# Editing a nanobody against acetylglutamate kinase

The target was a Rhodospirillales protein annotated as acetylglutamate kinase, possibly just one domain of it.

Target sequence: MTDSADRRACHAPTIGDMEEMANEVLKELRETPFSQVVDQLLIRVMDFCDEEIEAEMGLESPYELLGLYSGVSMDKQSLFDMRTQPDMVFLYRRPILDYWCETGEDLRHVVRHVLIHEIGHHLGFSDEDMEAIENS

The site was largely helical, with some loop and strand. It combined a stretch from A55 to L68 with helical residues including Y99, E102, H113, V114, H117, E118 and H121, mixing acidic, hydrophobic and histidine side chains.

The binder was a 118-residue nanobody, starting from this sequence: EVQLVESGGGLVQAGGSLRLSCAASGSVSNYRLSRWYRQAPGKQRELVASITDFGRTKYVDSVKGRFTISRDNAENTLYLQMNSLKPEDTAVYYCWDLYKGGGYHQYWGQGTQVTVSS

Predicted starting complex, target first:
């Protein structure tokens, strides 16, 4: 038996660690109905959503939001730039880690779950469709 | 357009149970978050419980172990099971939902009265 996994569990993943994990997961989603969009998505990991998002969504705490597809940024309404901006998926590190600790699930599975939900909701997938992708 | 309608409130003796429901009408998709709030006479509205689209729940300390929030996403109906009710739980209970559409949209119900007699 080795304690290596236990020692690594004592080190919280960094923003960079989570970005790398999320990008690996995104590549795996190429083998799902998400294949048409995943190569054009950018992942951004931040500790929390910004205060503007928190206020706009009526959040009681930034811990209530684990991820967000494309954000509600103000650069969105430029008519001439709409086609040139890639879609973004934001992952919020602190809420994700908080959820991970609460549930005891594998962190990679949590990150995958968040990505599938954000992408699927954007594409209009039902909860049943997203669950099927989750289990594939 | 979404409208939230609460039901299940009423008068109950201390120690009793009630189950509140909050049904969302209209074409609803991209559900993100639901909450129950309550407001007792002369007090500020307070958060009671919340549930996310990932199924994560949170409760104010005074109701932990007695109240359970849940949501049936197929029916777009939010529930609050209230057990071991106390007179201090007397309040108007409000549901609140957050949806993502062409932006983020918050919806409130009109409220349902819960009265717990001693």

Residues are numbered sequentially along each chain, not by an antibody scheme. A script chose the binder edits and applied them to the working design, the best so far. All structures and effects on binding were computed, so they are plausible estimates rather than measurements.

## 1. R56->D/Y104->M

R56->D/Y104->M was predicted to be strongly deleterious. In the binder's CDR2, R56 had formed salt bridges with target D98 and E102 and rested against Y99, while Y104 in CDR3 had lain against target M57 and L68. The variant could not be placed reliably. An aspartate facing acidic residues would plausibly be repelled, though the lost tyrosine ring may also have mattered.

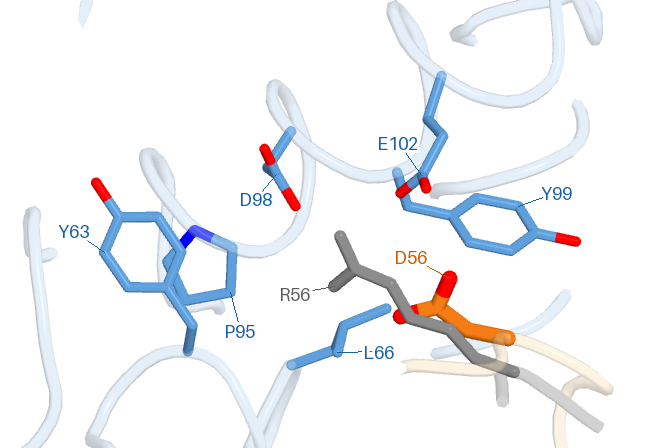
Binder edit R56->D near target D98, Y99 and E102, with the old side chain gray, the new one orange and target residues blue. Throughout, dashed lines are the polar contacts of just the one model drawn; the discussion ignores those that don't recur across predictions.

## 2. N30->R/L33->A

The CDR1 pair N30->R/L33->A scored below the working design. R30 kept the asparagine's contact with target H121 and added a hydrogen bond to it, and binder L47 reached target E60. However, A33 lost the leucine's faint contact with target L59 and E64. Removing hydrophobic bulk there may have outweighed the gains.

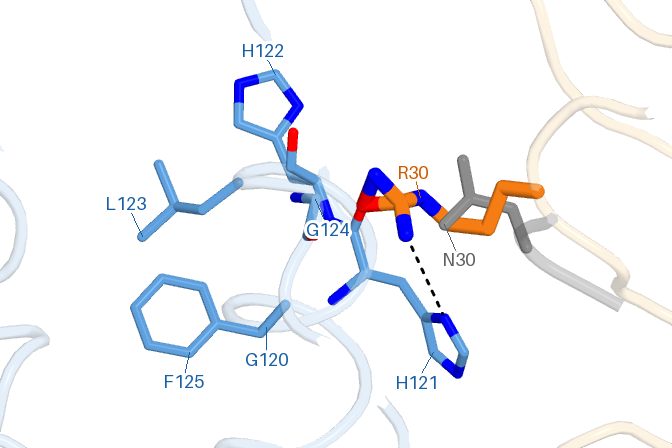
Binder edit N30->R beside target H121 and its neighbors.

## 3. N30->Y

N30->Y was predicted to be neutral and was not kept. Tyrosine sat against target H121 as asparagine had, so the larger ring apparently added little in this setting.

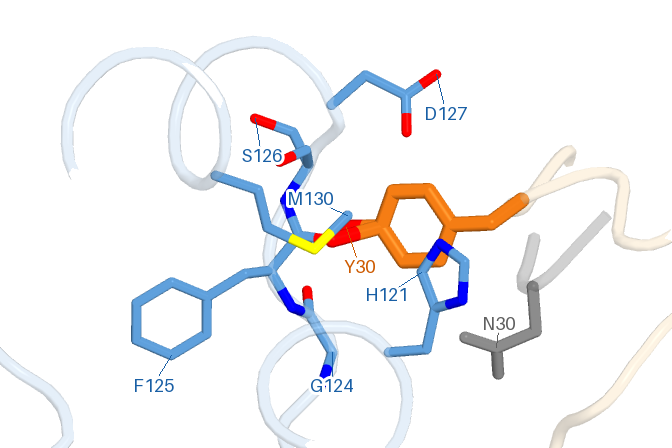
Binder edit N30->Y with target H121, F125 and D127.

## 4. R35->K

R35->K scored about level with the working design and was set aside. Lysine preserved this CDR1 position's hydrogen bond to the target G58 backbone, its contact with E60 and its salt bridge with E64. Only the salt bridge to target E60 disappeared, which suggested that it was dispensable.

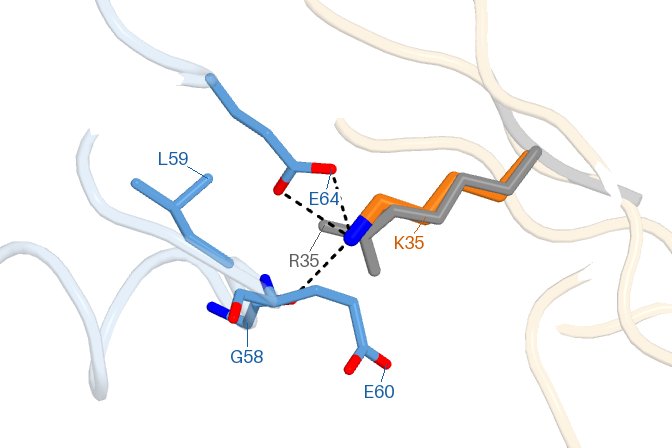
Binder edit R35->K among target G58, L59, E60 and E64.

## 5. Y31->Q/R32->N

The prediction for Y31->Q/R32->N was deleterious. In CDR1, Q31 lost a glancing contact with target H121, and N32 traded a salt bridge with target E118 for a hydrogen bond to H121. Binder F54 also left target H117, although binder Q106 gained a hydrogen bond to the target E56 backbone. The lost charge pair was a likely cause, but was not isolated here.

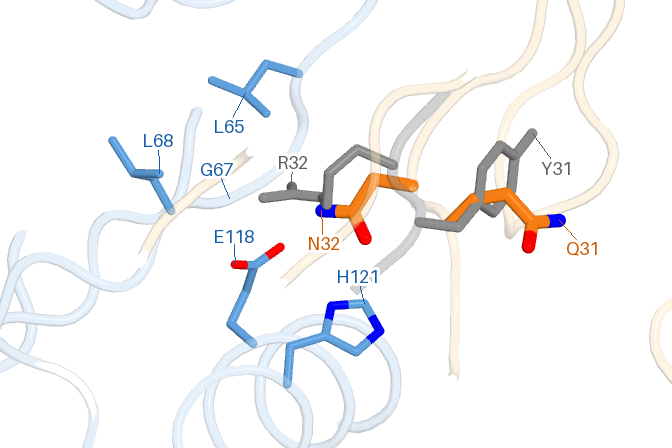
Binder edits Y31->Q/R32->N near target E118 and H121.

## 6. F54->H/Y104->E

With F54->H/Y104->E, the design scored below the working design. H54 in CDR2 retained the phenylalanine's contacts with target L66, H113, V114 and H117 and added hydrogen bonds to Y99 and H113. E104 no longer held target M57 and L68. A carboxylate probably suited that hydrophobic patch poorly, though the more polar ring at binder position 54 could have contributed.

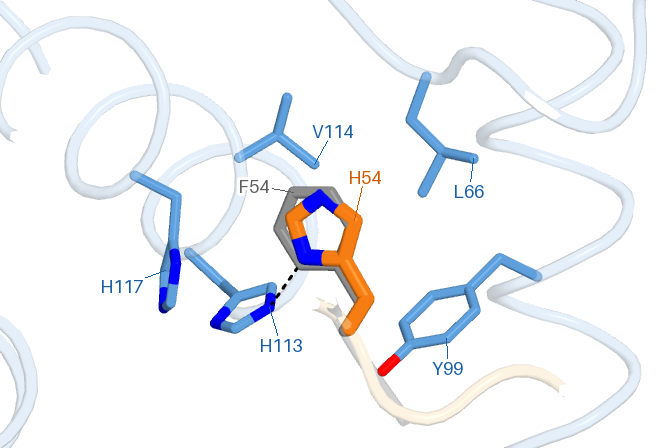
Binder edit F54->H amid target L66, Y99, H113, V114 and H117.

## 7. R35->F/F54->H

R35->F/F54->H scored far below the working design. No dependable binding arrangement emerged, so new contacts could not be assessed. Unlike lysine, phenylalanine could offer neither a charge to target E64 nor a side-chain hydrogen bond to G58. That was a plausible cause, but F54->H had now appeared in two losing designs.

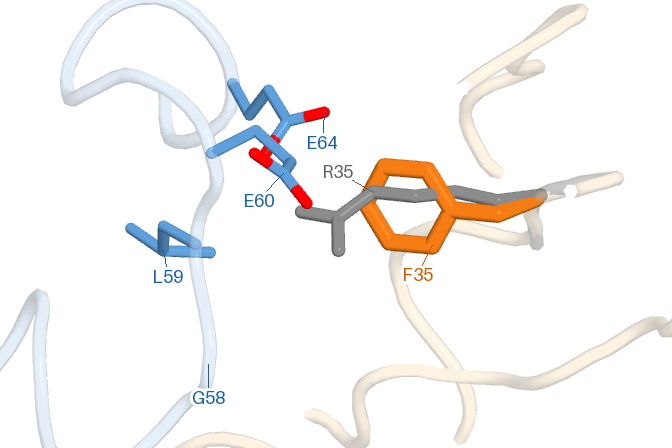
Binder edit R35->F, overlaid on the working design's pose, near target G58, E60 and E64.

## 8. R32->L

On its own, R32->L was predicted to be deleterious. The salt bridge with target E118 vanished, and leucine only grazed target M57. Together with design 5, this suggested that neither a neutral polar group nor a hydrophobic one could stand in for the arginine.

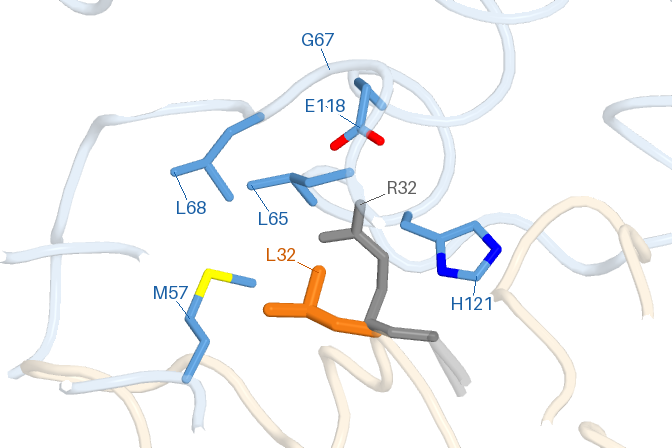
Binder edit R32->L with target M57, L65 and E118.

## 9. R56->N/K100->R

R56->N/K100->R scored far below the working design. The variant had no trustworthy placement. Asparagine could not reproduce the salt bridges to target D98 and E102, while the CDR3 edit kept its charge but replaced a lysine hydrogen-bonded to the target Y69 backbone. Losing binder R56 seemed the likelier problem, even without introducing a repelling charge.

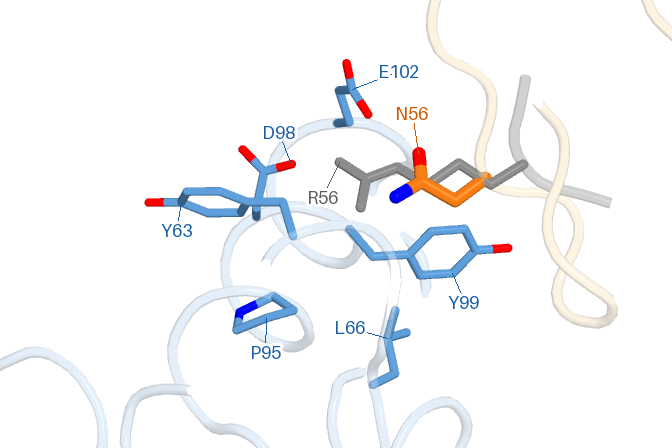
Binder edit R56->N near target D98, Y99 and E102.

## 10. D53->N/R56->N

The CDR2 pair D53->N/R56->N was predicted to be strongly deleterious. Again the complex was too uncertain to interpret. Binder D53 had only brushed target H117 and H121, so suspicion fell on binder R56. Each replacement of it had fared very poorly, though always alongside another edit.

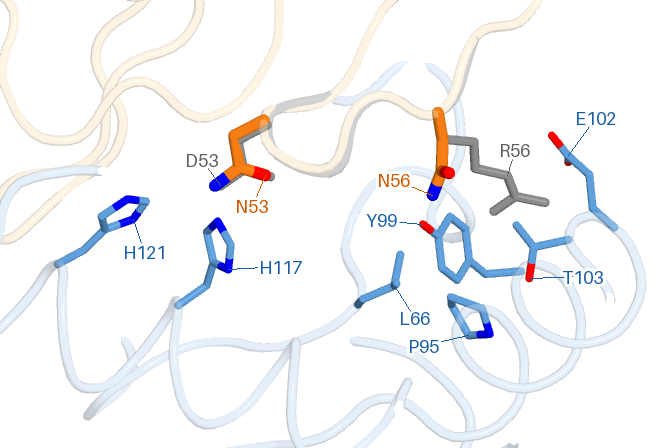
Binder edits D53->N/R56->N, overlaid on the working design's pose, with target Y99, E102, H117 and H121.

## 11. Y104->W

Y104->W was predicted to be beneficial and gave a new working design. Tryptophan kept the contacts with target M57 and L68 and extended to E56, so its broader ring probably covered the patch more fully. Meanwhile binder D53 gained a hydrogen bond to target H121, and binder R35 lost its salt bridge with target E60.

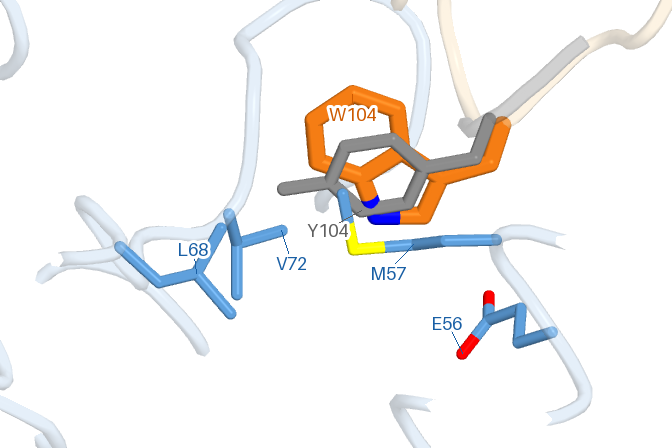
Binder edit Y104->W beside target E56, M57 and L68.

## 12. T52->L/G102->N

T52->L/G102->N scored above the working design, and both edits were carried forward. L52 in CDR2 settled against target E64, which threonine had scarcely reached. N102 in CDR3 made no lasting contact, whereas glycine had skimmed target K76. Leucine may have helped by covering the glutamate's nonpolar stem, but the edits were not separated.

Nearby, binder R56 gave up its salt bridge with target D98 and moved a hydrogen bond from the backbone of target Y63 to that of E64. Binder D53 lost its bond to target H121 and sat near the similarly charged E118.

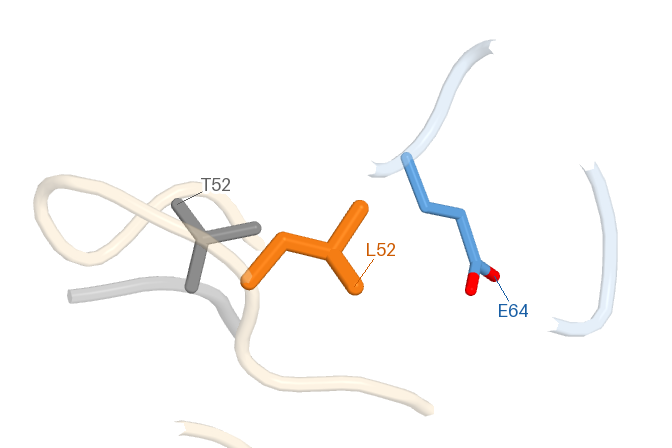
Binder edit T52->L next to target E64.

## 13. Y31->W/D53->L

For Y31->W/D53->L, the prediction was strongly deleterious. W31 made only marginal contact with target H117 and H121, while L53 removed the negative charge near target E118 and leaned on H117. Binder R56 regained its salt bridges but lost its bond to the target E64 backbone, and binder Y37 and W96 lost packing against target E60 and G58, respectively. These mixed changes did not clearly explain so large a drop.

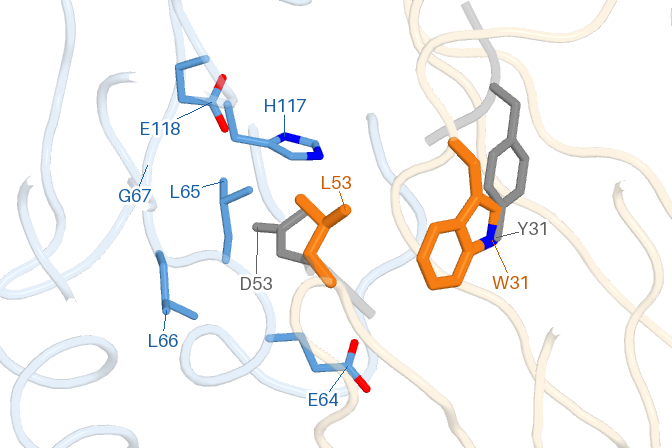
Binder edits Y31->W/D53->L near target L66, H117 and E118.

## 14. L52->Y/W104->H

L52->Y/W104->H scored far below the working design. Y52 added a hydrogen bond to target E64, but the smaller H104 lost target E56 while retaining M57 and L68. The binder shifted, and its F54 left target H117. Either reduced coverage in CDR3 or extra bulk in CDR2 could have been responsible.

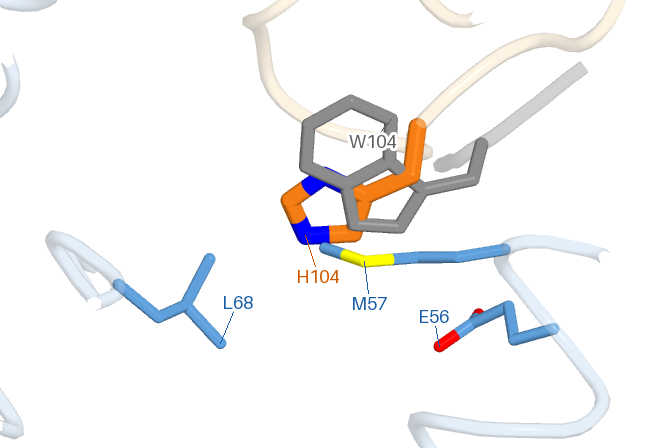
Binder edit W104->H with target E56, M57 and L68.

## 15. D53->Y/W104->F

D53->Y/W104->F was predicted to be deleterious. Y53 replaced the like-charge pairing with a hydrogen bond to target E118 and contacted L65, L66 and H117. F104 kept the tryptophan's neighbors but lost its backbone hydrogen bond with target E56. Binder R32 and R56 also lost bonds to the target backbone at G67 and E64. The local gains may have cost a better fit elsewhere.

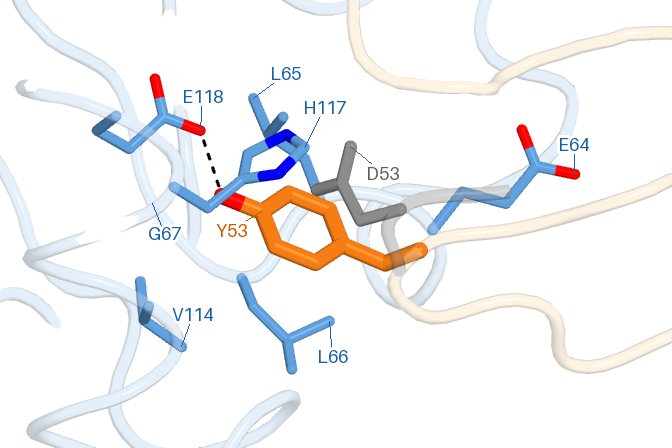
Binder edit D53->Y among target L65, L66, H117 and E118.

## 16. N30->Y/L33->F

N30->Y/L33->F scored above the working design and replaced it. Y30 met target H121, which asparagine had no longer held steadily. F33 nestled against target L59 and L65, where leucine had only brushed L59. Binder F54 exchanged target L66 for Y99. The earlier neutrality of N30->Y pointed toward the phenylalanine, although that comparison involved a different background.

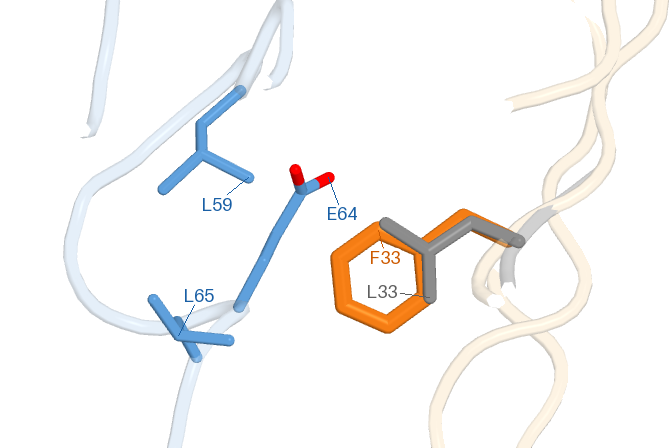
Binder edit L33->F beside target L59, E64 and L65.

## The resulting nanobody

Design 16 was the best overall. Carrying N30->Y/L33->F/T52->L/G102->N/Y104->W, it scored far above the start, and its interface was predicted with confidence.

Final sequence: EVQLVESGGGLVQAGGSLRLSCAASGSVSYYRFSRWYRQAPGKQRELVASILDFGRTKYVDSVKGRFTISRDNAENTLYLQMNSLKPEDTAVYYCWDLYKGNGWHQYWGQGTQVTVSS

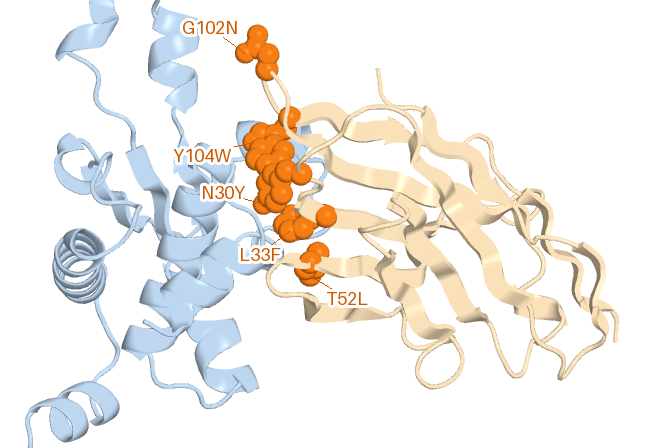
The whole final complex, with the target pale blue, the binder pale orange and side chains that differ from the start as orange spheres.

## What this target wants from a binder

The predictions favored broad hydrophobic contact, most clearly tryptophan at binder position 104 over target E56, M57 and L68. Paired edits also supported binder F33 against target L59 and L65, and binder L52 against target E64. Binder Y30 fitted beside target H121, and binder F54 remained against target H113, V114 and H117.

They also favored positive charges facing the acidic surface: arginine at binder position 32 for target E118, and arginine or lysine at 35 for target E64. Binder R56 appeared worth keeping, although it ended against target Y99 without its original salt bridges, so charge pairing may not be its whole role.

The predictions argued against removing those charges and, with the uncertainty of paired edits, against smaller or acidic residues at binder position 104, alanine at 33, histidine at 54 and bulky residues at 53.